User: The target is a nuclear transport factor 2 family protein from Rhizorhabdus: MAALTACSVEERGALEAVAIAYCRAVDRIGDVDGVLDLFTPDAVYDLSGIGMGEFAGHEGIRGFFEAAFPTMTHAAHYVSNFAVLAFDGPSAEAEGYVHAFARNVDGSMIDVKACYRFAFALDDAGWKISGLSIRLLLPPAS

The starting design is a 64-residue minibinder: SFSGMTISEKRKEILKLLKELVDSGNFDGAHFMYNVTTKIIDKTSDDDLQSMLEFIEEQLELSK

Computed backbone of the complex, before any changes:
Amino acid sequence: MAALTACSVEERGALEAVAIAYCRAVDRIGDVDGVLDLFTPDAVYDLSGIGMGEFAGHEGIRGFFEAAFPTMTHAAHYVSNFAVLAFDGPSAEAEGYVHAFARNVDGSMIDVKACYRFAFALDDAGWKISGLSIRLLLPPAS
Amino acid sequence: SFSGMTISEKRKEILKLLKELVDSGNFDGAHFMYNVTTKIIDKTSDDDLQSMLEFIEEQLELSK
Repeated sequence: MAALTACSVEERGALEAVAIAYCRAVDRIGDVDGVLDLFTPDAVYDLSGIGMGEFAGHEGIRGFFEAAFPTMTHAAHYVSNFAVLAFDGPSAEAEGYVHAFARNVDGSMIDVKACYRFAFALDDAGWKISGLSIRLLLPPAS
Repeated sequence: SFSGMTISEKRKEILKLLKELVDSGNFDGAHFMYNVTTKIIDKTSDDDLQSMLEFIEEQLELSK
């Protein structure tokens, strides 16, 4: 039944480019507007999968990054294994594995292995993130 | 269990347990979580505070 993905190579590349732009924007540390420009105004940034709660809209996302960026001195997010999960013209869903590591201002390190789930919406300026959720790839060792 | 705790009690418990989580090494994002939480915890909703406690408990295996 129903057509599955109709996502072209070009469209897949455009979606992945937004995910990479997100990683690079966050890695610049302090460029809150550069991060927000990648999200739709009413996007949901859902960090509950790493215990941080949910941040709604540009206002919520700004509040999160304004709190987070001063805590770090260096960051790198590596996105890989990008897969388009759904494609319906003006909207799409994808996921990617993200290895996120950073150095905190106190010298301690962050080293998180996670799966990011992206919801995308197409507007006049191109694809934007309408939802982003994070879950851990490696649960606690039992 | 965290059931029945006030918002103020949840905030105190979260900060205490996050310090333990950092020291345990059980969650590689613990330093990030601790550092950000100290800045936003006064504006964090009761539902999010409850979710944080449940997440930390899971990482520390408090509820075996």

Where do they meet?

Model: Every structure and outcome here is computed, and no binding has been measured. The binder's second helix lays Phe32, Met33 and Val36 across a mostly nonpolar target surface formed by Gly51, Met52, Phe64, Ala68 and Ile110. From the third helix, binder Phe55 rests on target Ile50, Gly51 and Leu136. The binder loop before the second helix lies beside target Asp111 and Lys113.

Each step edits the parent, the best design so far.

User: What does F27N do?

Model: Predicted binding is weaker. In the binder loop, Phe27 leans on target Leu136, whereas Asn27 only grazes target Pro140. Binder Met33 also loses target Gly51. Reduced nonpolar packing may be the cost in this parent.

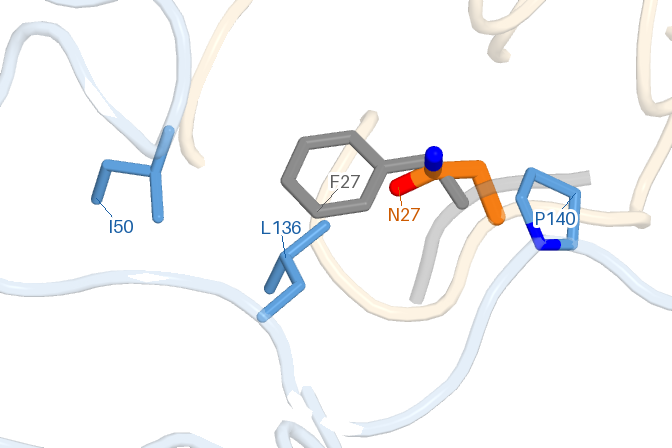
F27N near target Ile50, Leu136 and Pro140, with the old side chain gray, the new one orange and target residues blue. In every panel, a dashed line is a polar contact in that particular model; a bond that most other predictions lack is treated as absent in the text.

User: And M33S, M52G and E61R together?

Model: They weaken predicted binding. Binder Ser33 keeps target Met52 but loses target Gly51. In the third helix, binder position 52 only brushes the target and 61 has no steady contact, before or after. Removing two methionines could loosen packing, and glycine may destabilize the helix.

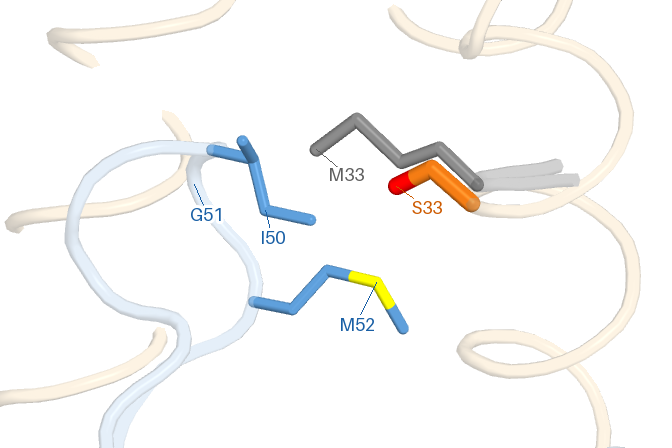
M33S beside target Ile50, Gly51 and Met52.

User: How does Q59G fare?

Model: It gives weaker predicted binding. Gln59, in the binder's third helix, rests against target Pro140, which glycine hardly reaches. The backbone hydrogen bond between binder Asp28 and target Asp111 also disappears. Lost packing and a more flexible helix are both plausible causes.

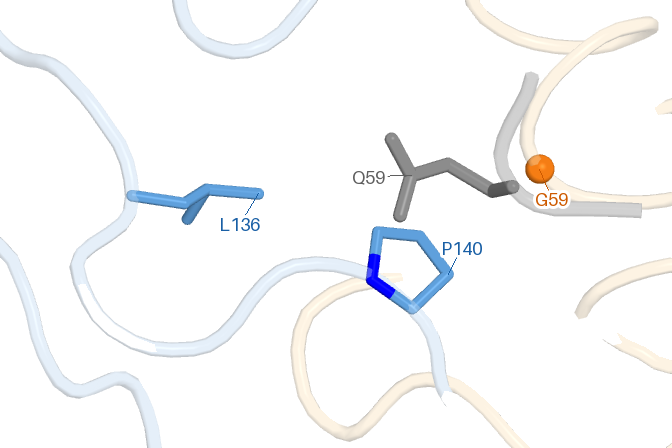
Q59G with target Leu136 and Pro140.

User: What about D28L with M52Q?

Model: Binding is predicted to be weaker. Binder Leu28 removes a negative charge near target Asp111, but gives up the backbone hydrogen bond there and the salt bridge to target Lys113. New hydrogen bonds, from binder Gln52 to the target Gly51 backbone and binder His31 to target Ser108, apparently do not compensate.

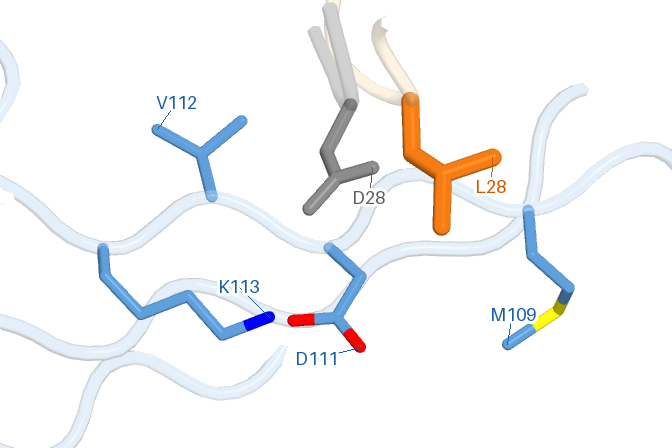
D28L alongside target Met109, Asp111, Val112 and Lys113.

User: What happens with N26K and D48S?

Model: Predicted binding is stronger, and both edits enter the parent. In the binder's third helix, Asp48 lies against target Gly53, while Ser48 hydrogen-bonds to the backbone of target Glu54. A neutral hydroxyl may suit that acidic neighbour better than a carboxylate. Binder loop position 26 has no steady contact either way, but its contribution cannot be separated.

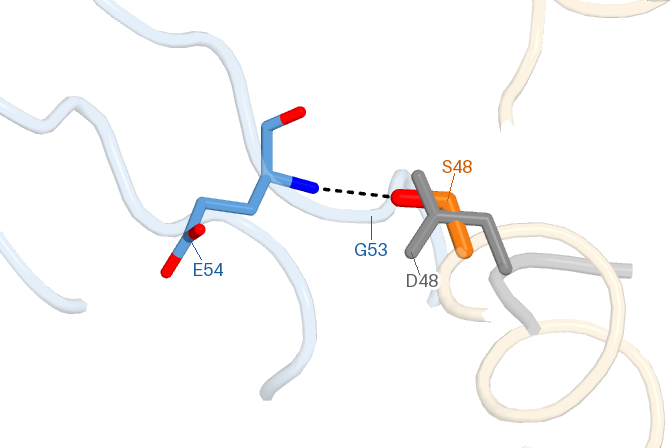
D48S next to target Gly53 and Glu54.

User: On that parent, what do V36L and F55A do?

Model: Predicted binding becomes much weaker. The binder can no longer be placed reliably, so its new contacts are unknown. In the parent, binder Val36 fits against target Met52, Phe64 and Ala68, and binder Phe55 covers target Gly49 to Gly51 and Leu136. Leucine may crowd the first patch while alanine leaves the second bare.

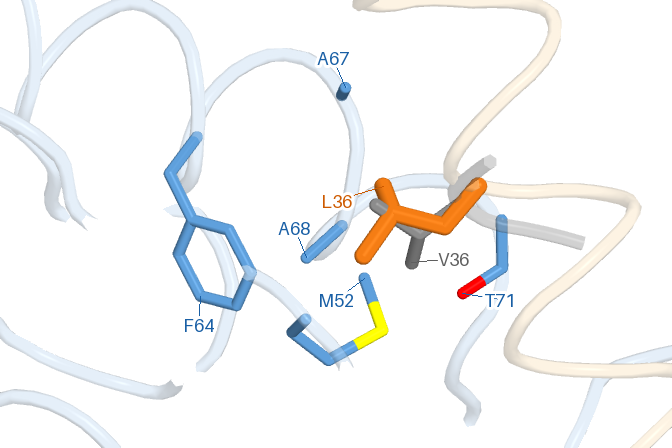
V36L among target Met52, Phe64, Ala67, Ala68 and Thr71.

User: And N35S with K39H?

Model: This step makes predicted binding much weaker. On the binder's second helix, Ser35 still touches target Thr71, while His39 keeps target Ala67 but loses Thr71. Binder Phe55 also slips off target Gly49. These modest changes do not explain so large an effect.

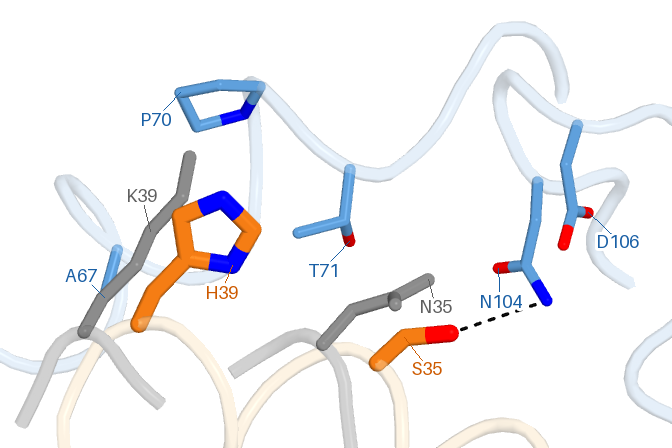
K39H and N35S near target Ala67, Thr71, Asn104 and Asp106.

User: What about N35R with F55N?

Model: Much weaker binding is predicted, with no dependable placement of the binder. Asparagine is a small, polar substitute for the binder ring on target Ile50 and Leu136, and arginine adds bulk and charge beside target Thr71. Either could be responsible.

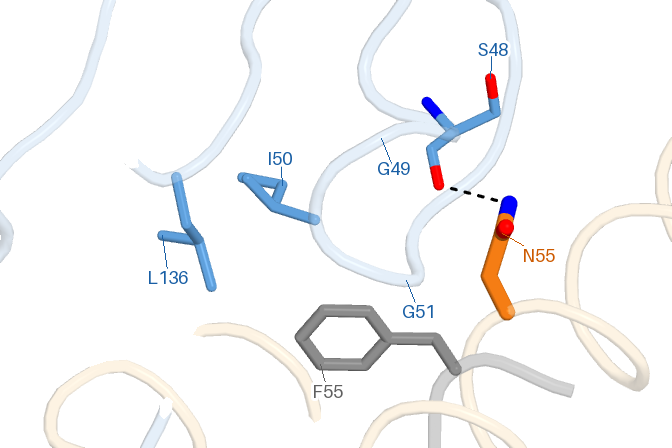
F55N with target Gly49, Ile50, Gly51 and Leu136.

User: How do F32R and E58Y fare?

Model: They leave predicted binding far weaker. Binder Phe32 nestles among target Phe64, Ala68, Met72 and Ile110. Arginine retains only Met72 and hydrogen-bonds to target Thr71 and Asn104, probably a poor trade for nonpolar burial. In the binder's third helix, Tyr58 loses glutamate's faint contact with target Pro140.

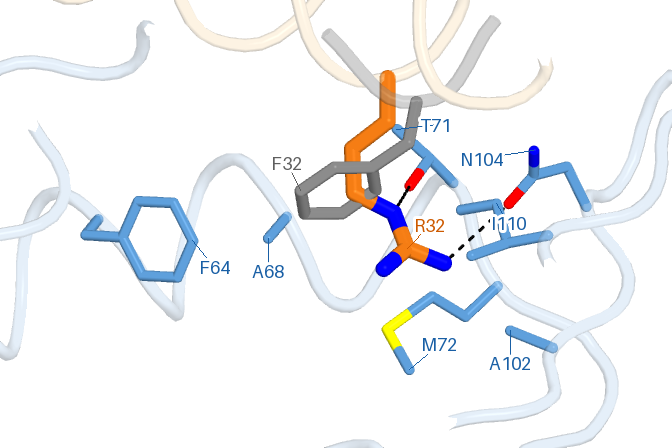
F32R amid target Phe64, Ala68, Thr71, Met72, Asn104 and Ile110.

User: What comes of H31N and M33F?

Model: Predicted binding is much weaker. Both second-helix positions keep their partners: binder Asn31 meets target Ser108, and binder Phe33 meets target Gly51 and Met52. Elsewhere, binder Phe32 trades target Phe64 for Met52, and the salt bridge to target Lys113 breaks. The rigid new ring may shift how the helix sits.

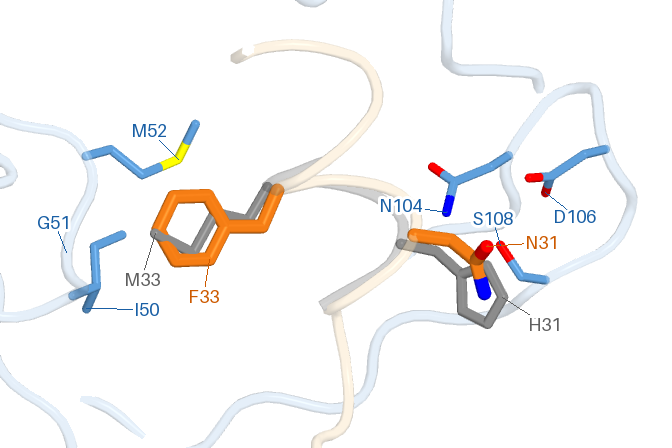
M33F and H31N beside target Gly51, Met52, Asp106 and Ser108.

User: And F32S with E58D?

Model: The pair weakens predicted binding. Binder Ser32 holds on to target Ile110 alone, while binder Asp58, like the glutamate, just skims target Pro140. As with arginine, leaving the ring's nonpolar site underfilled is the likely cost.

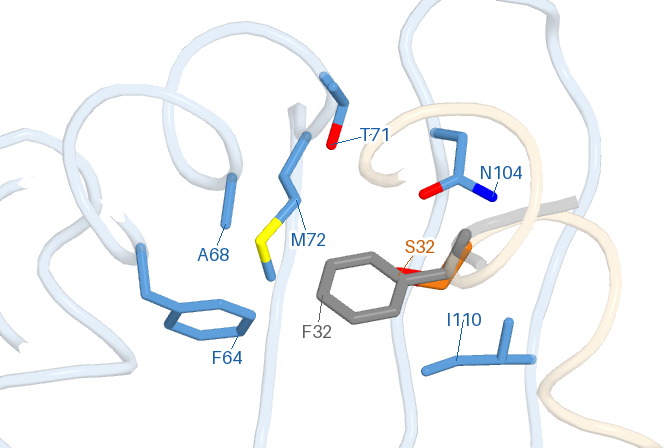
F32S among target Phe64, Ala68, Met72 and Ile110.

User: What do G29L, S48A and F55L do?

Model: Together they give much weaker predicted binding. Leu29, at the start of the binder's second helix, gains packing on target Ile50 and Val112. However, binder Ala48 loses the hydrogen bond to target Glu54, and binder Leu55 reaches only target Gly51. Hydrophobic character alone may not replace a broad ring.

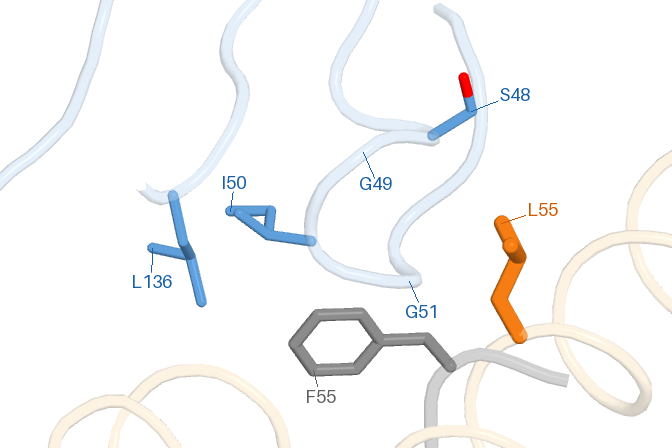
F55L near target Gly49, Ile50, Gly51 and Leu136.

User: How about D28N, F55M and E58D?

Model: Binding is predicted to be far weaker. Binder Met55 covers target Gly49 to Gly51 but misses Leu136. Binder Asn28 cannot form the salt bridge to target Lys113, and binder Asp58 has no lasting contact. The ring again seems important, though this step does not isolate it.

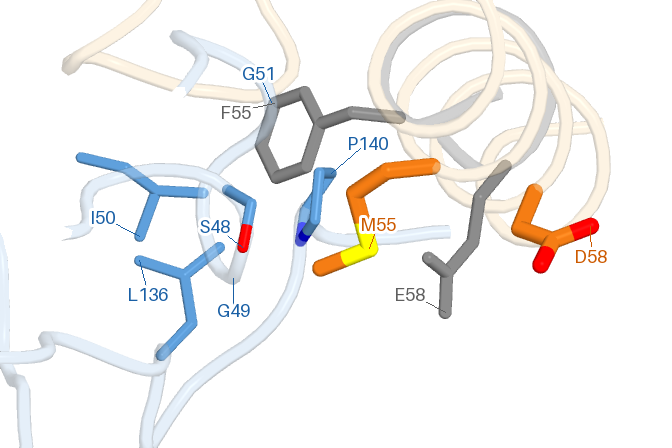
F55M and E58D with target Ile50, Gly51, Leu136 and Pro140.

User: What happens when F27N comes with I40T?

Model: Predicted binding is stronger, so both are carried forward. Binder position 27 moves from target Leu136 to Pro140, and Thr40, on the binder's second helix, retains the contact with target Phe55. Binder Asp28 leaves target Asp111 and Lys113 and now makes a backbone hydrogen bond with target Ala141. Binder His31 gains a hydrogen bond to target Asp106.

F27N alone weakens predicted binding in the starting design, so the benefit may come from Thr40 or from the loop settling differently in this context.

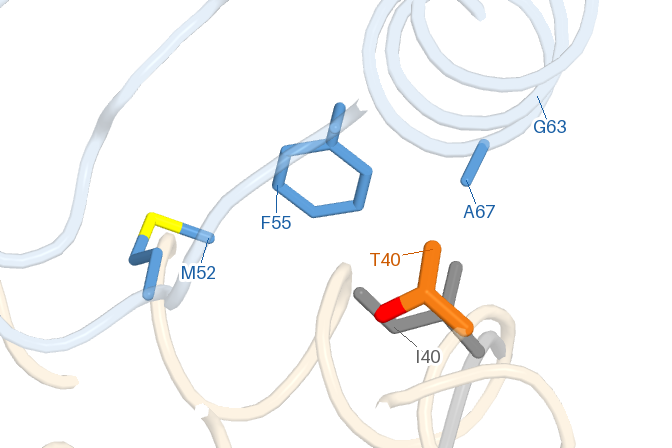
I40T beside target Met52, Phe55, Gly63 and Ala67.

User: And K26R, D28V and H31N?

Model: They strengthen predicted binding and join the parent. Binder Val28 keeps the backbone bond to target Ala141 and adds packing on target Met109. With the salt bridge already gone, a nonpolar side chain plausibly fits better here. Binder Arg26 still only grazes target Ala141 and Ser142, while binder Asn31 keeps target Ser108 but drops the bond to target Asp106.

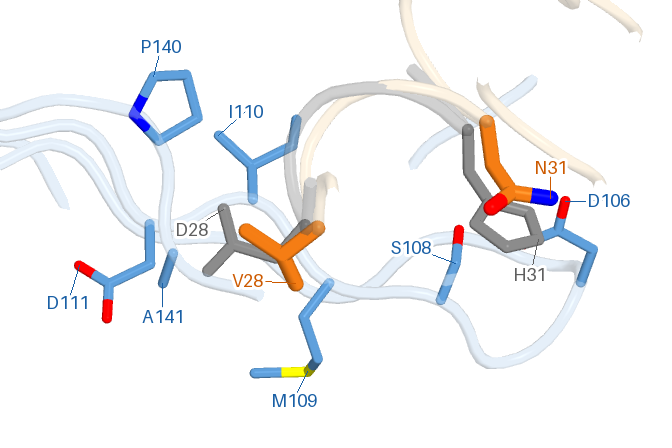
D28V and H31N near target Asp106, Ser108, Met109 and Ala141.

User: What does G29N do alone?

Model: Stronger binding is predicted, and this becomes the parent. Binder Gly29 scarcely meets target Met109, whereas Asn29 rests on target Ile110 and hydrogen-bonds to the backbone of target Asp111. Binder Val28 now touches that aspartate too. The short amide seems well placed to pair with the target strand.

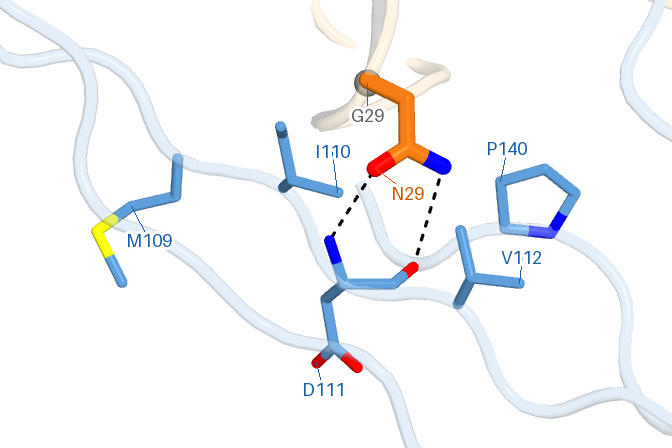
G29N alongside target Met109, Ile110, Asp111 and Val112.

User: What about R26D with N29Q?

Model: Predicted binding turns much weaker. Binder Gln29 touches target Ile110 and Val112 but lacks the backbone hydrogen bond, and binder Val28 loses target Met109 and Asp111. The longer amide may overshoot. Binder Asp26 keeps the same glancing contacts, though its reversed charge could also matter.

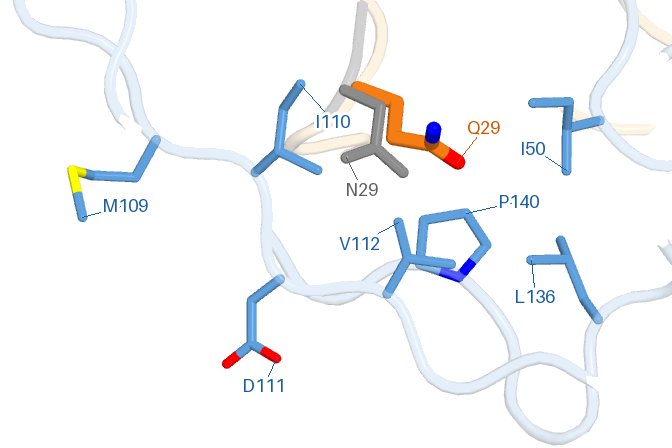
N29Q with target Met109, Ile110, Asp111 and Val112.

User: And N29I?

Model: Predicted binding is weaker. Binder Ile29 lies against target Pro140, giving up target Ile110 and the bond to Asp111. The binder loop shifts its backbone hydrogen bonds from target Ala141 to Pro140 and Ser142. Isoleucine's side chain cannot hydrogen-bond, which probably releases this segment from the strand.

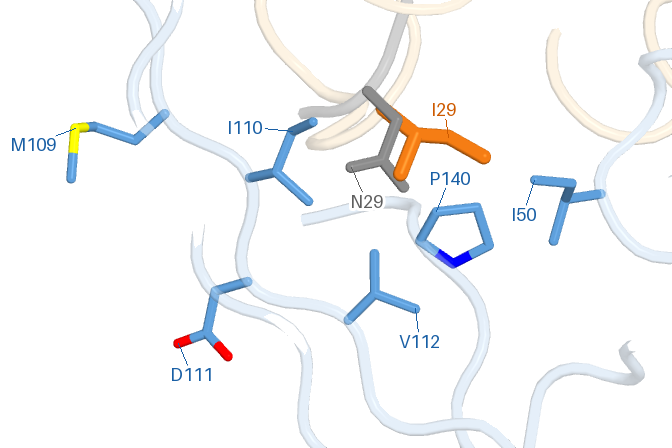
N29I near target Ile110, Asp111 and Pro140.

User: Which design is best overall?

Model: The parent formed at the G29N step, whose predicted binding is much stronger than the starting design's and whose interface is modelled with confidence. It carries N26R, F27N, D28V, G29N, H31N, I40T and D48S: SFSGMTISEKRKEILKLLKELVDSGRNVNANFMYNVTTKTIDKTSDDSLQSMLEFIEEQLELSK

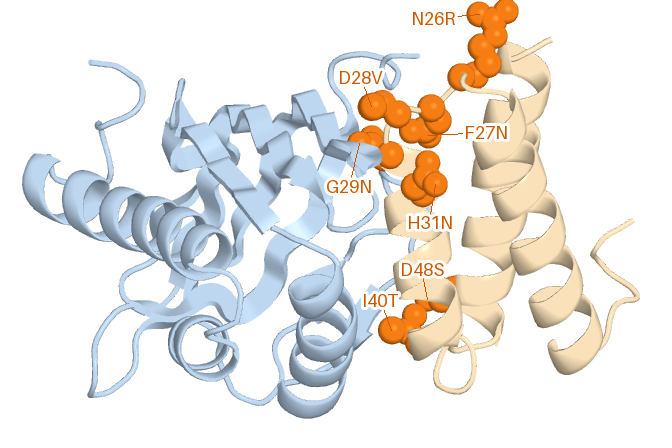
The final complex, with the target pale blue, the binder pale orange and side chains that differ from the start as orange spheres.

User: So what does this target want from a binder?

Model: The predictions favor a nonpolar core. Binder Phe32 sits among target Met52, Phe64, Ala68, Met72 and Ile110, and binder Phe55 spans target Ile50, Gly51 and Leu136, with binder Met33 and Val36 packed alongside. Every replacement of these four accompanies weaker predicted binding, though always with other edits.

Around that core, they favor short polar side chains that reach the target backbone: binder Asn29 to target Asp111, the only gain isolated by a single edit, and binder Ser48 to target Glu54. Binder Val28 appears suitable once the loop lies against target Ala141, and binder Gln59 is preferred to glycine beside target Pro140.

They disfavor smaller or charged replacements for the two core rings, extra bulk at binder positions 33 and 36, glycine in the third helix, and a longer or nonpolar substitute for binder Asn29.